The starting design is a nanobody modeled against a DUF4258 domain-containing protein from Oceanithermus sp.

Target: MTRTVKIRYTKHALRRMRERKISKGQVALALREPDHLYRDMGLQVAERKTDRGNILRVYFREENGVETVVLVITVYRTRRWGKGRMKR

Starting nanobody: QVQLAESGGGLVQAGGSLRLSCAASGRTSDLGYMGWFRQAPGKERDFVAGIFLSERVIYYADSVKGRFTITRDNYKNTLYLQMDSLKPEDTAVYYCKGLQLGRGPGSGGAVWGQGTLVTVSS

Predicted complex (target, then binder):
Amino acid sequence: MTRTVKIRYTKHALRRMRERKISKGQVALALREPDHLYRDMGLQVAERKTDRGNILRVYFREENGVETVVLVITVYRTRRWGKGRMKR
Amino acid sequence: QVQLAESGGGLVQAGGSLRLSCAASGRTSDLGYMGWFRQAPGKERDFVAGIFLSERVIYYADSVKGRFTITRDNYKNTLYLQMDSLKPEDTAVYYCKGLQLGRGPGSGGAVWGQGTLVTVSS
Repeated sequence: MTRTVKIRYTKHALRRMRERKISKGQVALALREPDHLYRDMGLQVAERKTDRGNILRVYFREENGVETVVLVITVYRTRRWGKGRMKR
Repeated sequence: QVQLAESGGGLVQAGGSLRLSCAASGRTSDLGYMGWFRQAPGKERDFVAGIFLSERVIYYADSVKGRFTITRDNYKNTLYLQMDSLKPEDTAVYYCKGLQLGRGPGSGGAVWGQGTLVTVSS
């Protein structure tokens, strides 16, 4: 039986997504089909190039429990893979 | 630094099963995500299934849920795709993708295998 991954968002992540016009669908896609994956500040980071040529950067961690949960901590866009600073 | 090699493709009748393998070699301890993608003739490469290092975060494309199962054997550094109840629409070249786990922005990156052909006859 295939398990369903649940995506949860912090209040901070939801606020940034609203301000930056980032949809839950875009975040789910970046987590499902990342182009880059790395660790930063104790979190995992998934990056995916968007159709507009910028990069969506998703900071997340996995939470253990009855369900498998991915908690999204923050999200933002950047212009290049090797550029940009950690955004809060 | 990491090489991926797919195998297990072939010709099968609709309703049949195949198991694909993706053997990883080189610096495999850095693989934090692996996935299967497929490309039918004349179409773009589509996501099939992906699995994170924890093996708890697993994604499937809607078109394959309930029929395909992705698993990862870290001891053998091999990714598997069990494909059951195959349909002619599953005909494609199947590619294995690995993401090296980087240490910061702009590090890490995708490695792809050469592909293995799956043909499902009606």

Numbering runs sequentially along each chain, not by an antibody scheme. The binder's CDR3 lies along the target strand from D35 to R39. CDR2 covers a neighboring patch that includes the target's V5, L31, F60 and E62, while the binder's Y33 and F47 meet the target around R32. All structures and outcomes here are computed, not measured.

The first step is G102P, which, introduced into the starting design, produces a predicted loss in binding. The binder's G102 forms backbone hydrogen bonds with the target's L37 and R39. Proline rests against the target's Y38 and G84 instead. It has no backbone NH to donate and restricts the loop's shape, which probably spoils the pairing. Glycine stays.

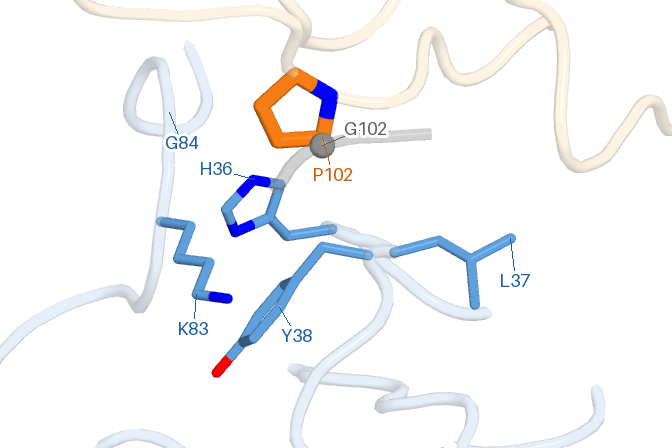
G102P near the target's H36, L37 and Y38, with the old side chain gray, the new one orange and target residues blue. Only one of the repeated predictions is pictured each time, with dashes for its possible hydrogen bonds; the text goes by what most predictions agree on, which may be fewer bonds.

The modeled complex suggests that L99H, versus the running best, greatly loosens binding. The binder's L99 lies against the target from P34 to L37, but with histidine the model cannot place the binder reliably. A flat, polar ring may be a poor substitute for aliphatic packing here.

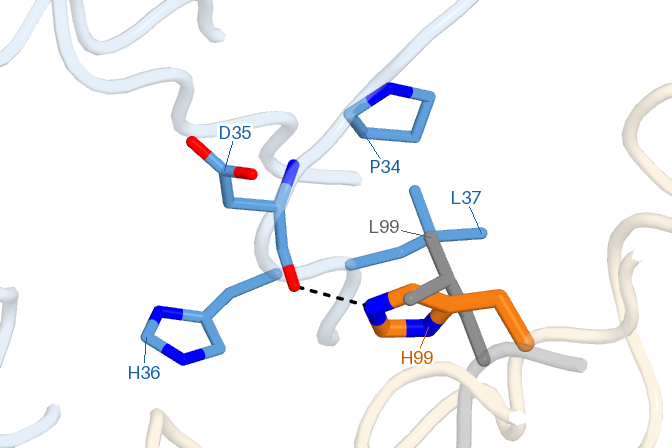
L99H beside the target's P34, D35, H36 and L37.

The V57T variant is predicted to leave this binder better able to bind. Valine packs against the target's V5, E62 and V70. Threonine, similar in shape but carrying a hydroxyl, gives up V70 and hydrogen-bonds to the target's E62 and N64, and the binder's E55 also engages that pair. A side chain that is partly greasy and partly polar seems to suit this mixed surface. V57T carries forward.

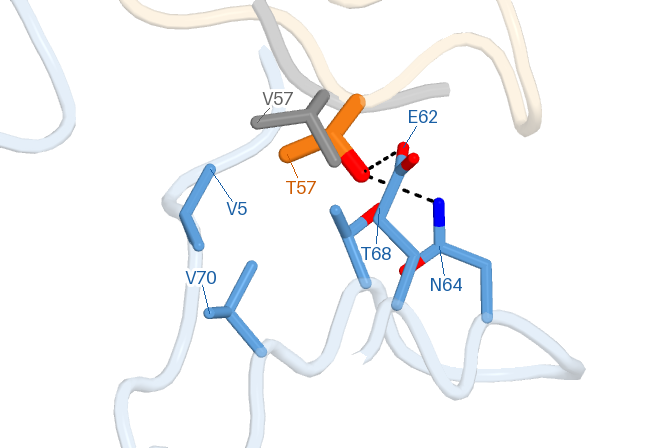
V57T with the target's V5, E62, N64 and V70.

T57K+Y59L seems, in the model, to diminish affinity sharply. The pair removes the threonine's hydrogen bonds and the tyrosine ring that covers the target's V5, L31 and R32. No dependable pose emerges, and either replacement could be responsible, so both are dropped.

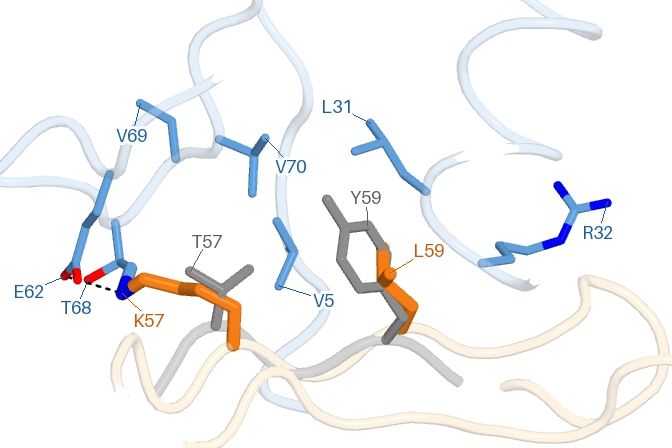
T57K+Y59L near the target's V5, L31, R32 and E62.

So, L99I+G108V versus the running best: the variant is predicted to bind tighter. Isoleucine covers the same target stretch as leucine, P34 to L37, and V108 only grazes the target's H36. Nearby, the binder's K97 gains a salt bridge to the target's D35, and its S107 gains a hydrogen bond to H36. The loop may be settling more favorably, though this step cannot divide the credit. Both replacements are kept.

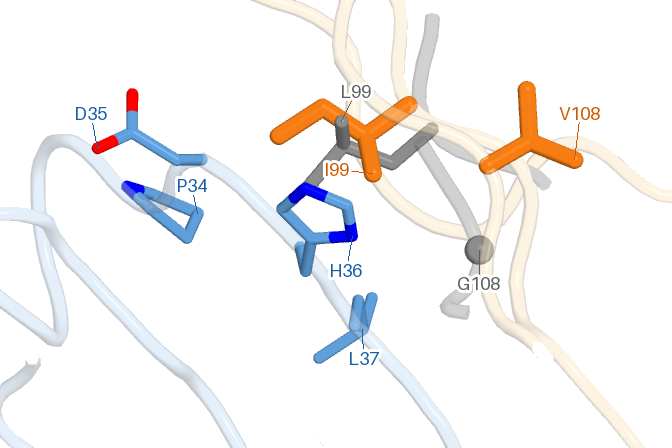
L99I+G108V along the target's P34, D35, H36 and L37.

Introduced into the running best, T57V produces a large predicted loss in binding. Valine recovers contact with the target's V70 but gives up threonine's hydrogen bonds to E62 and N64. The binder's S54 and R56 pick up hydrogen bonds in that area, apparently without compensating. The reversal supports the value of the hydroxyl, and T57 remains.

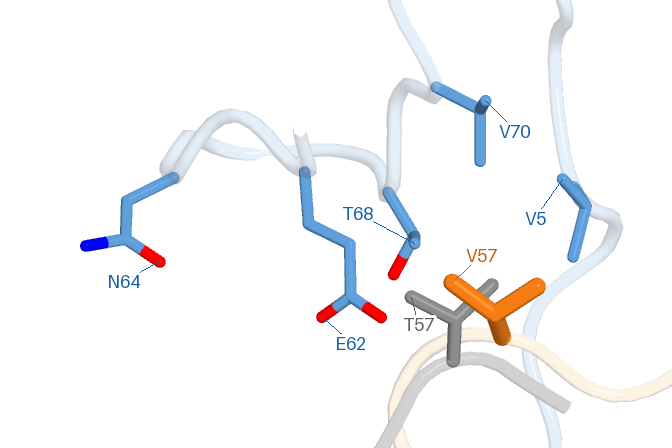
T57V among the target's V5, E62, N64 and V70.

The modeled complex suggests that Y59H+G106T loosens binding considerably. The binder's Y59 packs against the target's V5, L31 and R32, whereas G106 merely brushes K83 and G84. The variant's placement is too uncertain to read contacts from. A smaller, more polar ring might cover the patch poorly, or threonine might constrain CDR3.

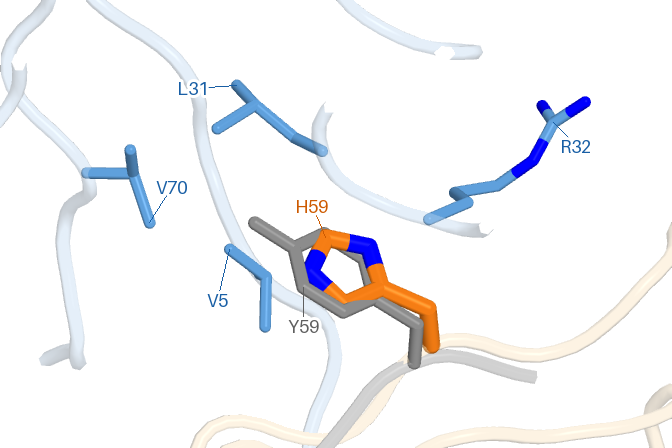
Y59H beside the target's V5, L31, R32 and V70.

The G32A+R56N variant is expected to leave this binder much less able to bind. Both positions have only marginal contact before and after, 32 with the target's L37 and 56 with E62. Yet the pose shifts: the binder's T57 loses hydrogen bonds to E62 and N64, and I99 comes off the target's H36. The effect may be indirect, through loop shape.

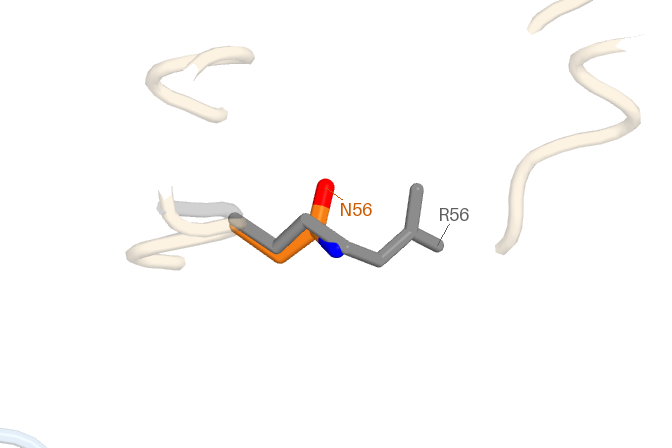
R56N, with no target residue close enough to be drawn.

Y33W+T57R seems to diminish computed affinity greatly. The binder's Y33 hydrogen-bonds to the backbone of the target's R32 and packs against P34. Tryptophan lacks that hydroxyl, and arginine is far longer than the threonine it replaces. The model finds no convincing arrangement, so neither can be singled out.

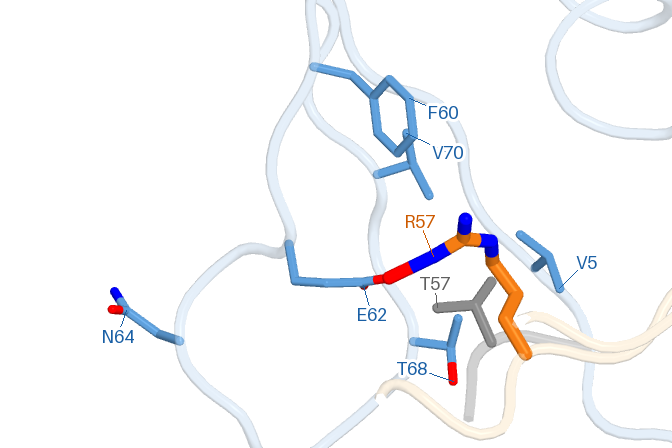
T57R near the target's V5, F60, E62 and N64.

So, I99L versus the running best: the variant is predicted to bind more weakly. Leucine keeps the target's P34, D35 and H36 but loses L37. The binder's K97 salt bridge also goes, as do T57's backbone bond to E62 and its bond to N64. With V108 held constant, isoleucine has a benefit of its own, perhaps because branching close to the backbone fits this strand better. I99 stays.

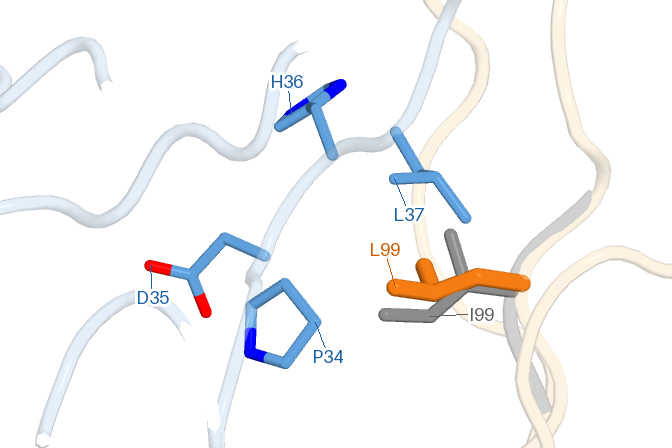
I99L against the target's P34, D35, H36 and L37.

Introduced into the running best, Y33T+S54A produces a steep drop in predicted binding, with no trustworthy pose. Threonine is probably too short to reproduce the tyrosine's contacts with the target's R32 and P34. The binder's S54 only skims the target's R39, Q44 and E62, making Y33T the likelier cause, though it is not tested alone.

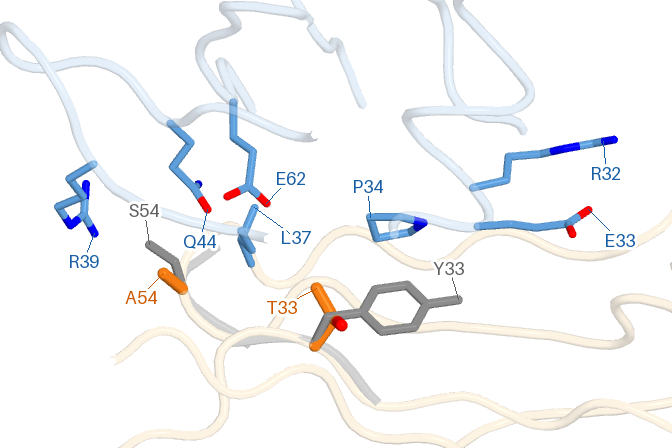
Y33T+S54A laid onto the earlier design's pose, near the target's R32, P34, R39 and E62.

The modeled complex suggests that K97L loosens binding severely. The binder's lysine donates a hydrogen bond to the backbone of the target's P34 and pairs with D35. Leucine can do neither, and the model no longer settles on a pose. The charged amine appears to be an anchor, so lysine is retained.

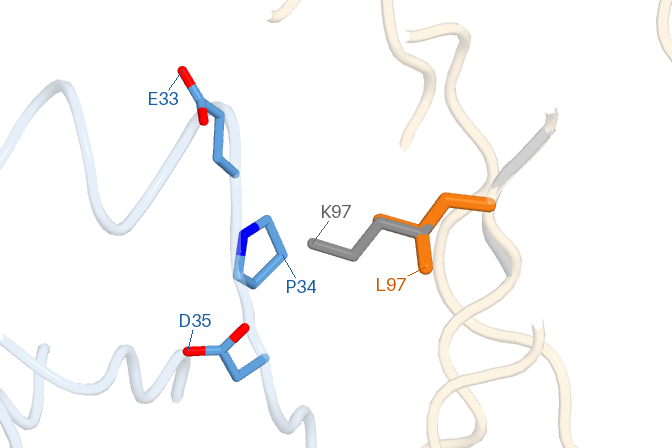
K97L laid onto the earlier design's pose, beside the target's E33, P34 and D35.

The S107D variant is predicted to leave this binder far less able to bind. Serine hydrogen-bonds to the target's H36 and rests on Y38, while aspartate finds no stable partner. The binder's G102 also loses its backbone bond to the target's R39, and its E55 sits close to the like-charged E62. A carboxylate at 107 may unsettle the interface well beyond its own site.

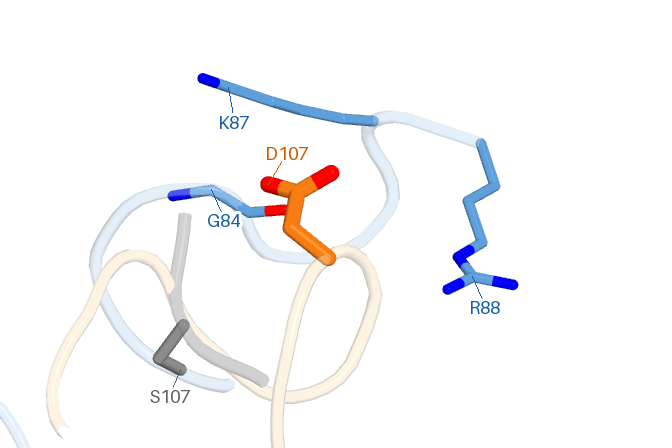
S107D with the old binder laid onto the new pose, near the target's G84, K87 and R88.

S54G+T57R seems to diminish modeled affinity markedly. Position 54 loses its light contact with the target. Arginine packs on the target's V5 and V70 and forms a salt bridge with E62, but threonine's hydrogen bonds disappear and the binder's F52 leaves the target's F60. Whichever replacement does the damage, an attractive new charge pair is not enough to offset it.

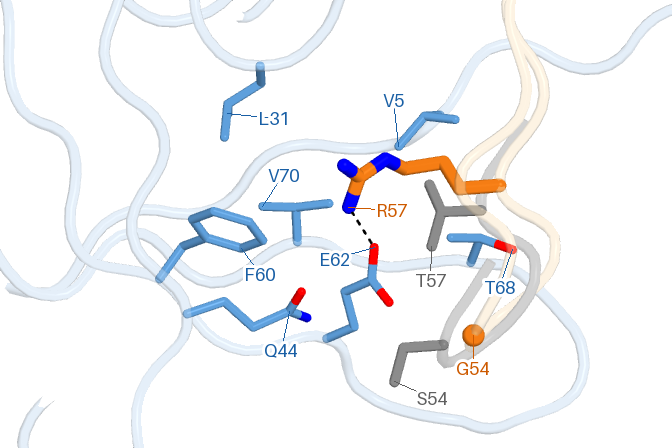
S54G+T57R with the target's V5, F60, E62 and V70.

So, K97L+G106D versus the running best: the variant is expected to bind much more weakly. The lysine's bonds to the target's P34 and D35 are again removed, and the pose is again unresolved. K97L does this by itself, so all we learn about aspartate at the lightly touching position 106 is that it offers no rescue.

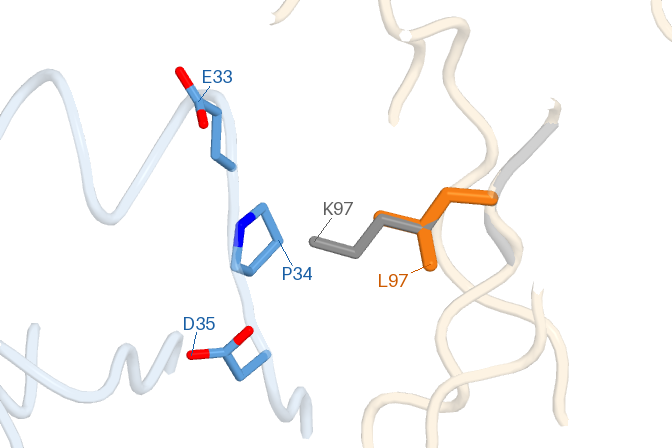
K97L laid onto the earlier design's pose, with the target's E33, P34 and D35.

Introduced into the running best, F52Y produces a predicted gain in binding. Tyrosine keeps phenylalanine's packing against the target's L31, L37 and F60, adds contact with E62, and hydrogen-bonds to the backbone of L31. The binder's T57 loses some contacts, including its bond to the target's N64, which the binder's E55 now engages. The likely benefit is a hydroxyl that finds a partner while the ring holds its place. F52Y is kept.

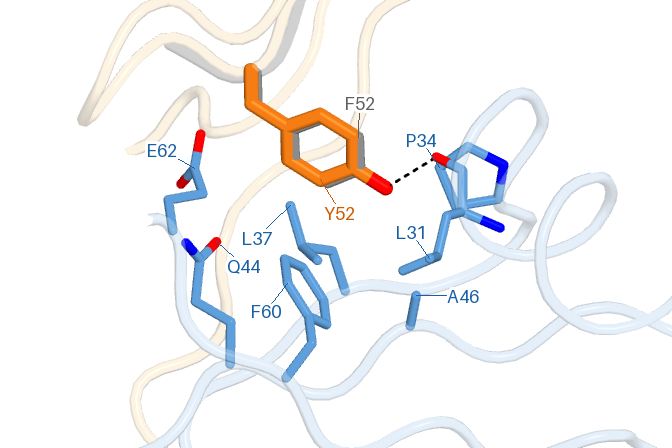
F52Y among the target's L31, L37, F60 and E62.

The best design overall is therefore F52Y+V57T+L99I+G108V. It is predicted to bind far better than the start, and its interface is modeled with confidence.

Final nanobody: QVQLAESGGGLVQAGGSLRLSCAASGRTSDLGYMGWFRQAPGKERDFVAGIYLSERTIYYADSVKGRFTITRDNYKNTLYLQMDSLKPEDTAVYYCKGIQLGRGPGSVGAVWGQGTLVTVSS

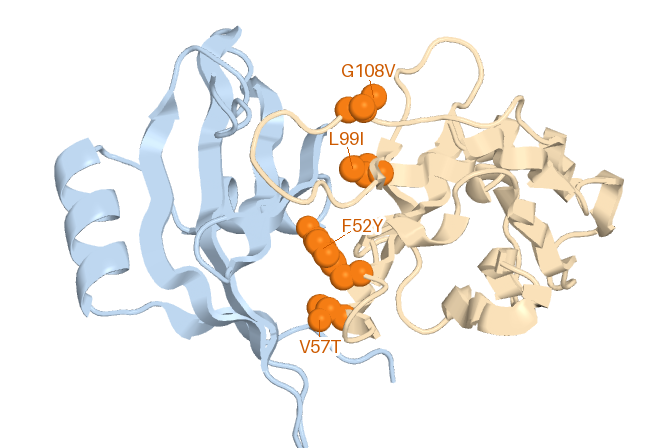
The final complex, with the target pale blue, the binder pale orange and side chains that differ from the start as orange spheres.

Along the target's P34 to R39 stretch, the predictions favor a CDR3 with lysine at 97 to bond to the backbone, isoleucine at 99 for packing, glycine at 102 for backbone pairing and serine at 107 beside the target's H36. The binder's L101 also packs here but is never varied, and V108's own contribution is unknown.

On the neighboring patch, they favor packing combined with a well-placed hydroxyl: tyrosine at binder position 52, reaching the target's L31 backbone, and threonine at 57, bonding to E62. The binder's Y33 and Y59 look worth keeping around the target's R32, although they are only replaced in pairs.

The predictions disfavor proline at 102, histidine at 99, leucine at 97, aspartate at 107 and a return to valine at 57. Long, positive side chains at 57 also fare badly in every combination tried, despite the target's acidic E62 next door.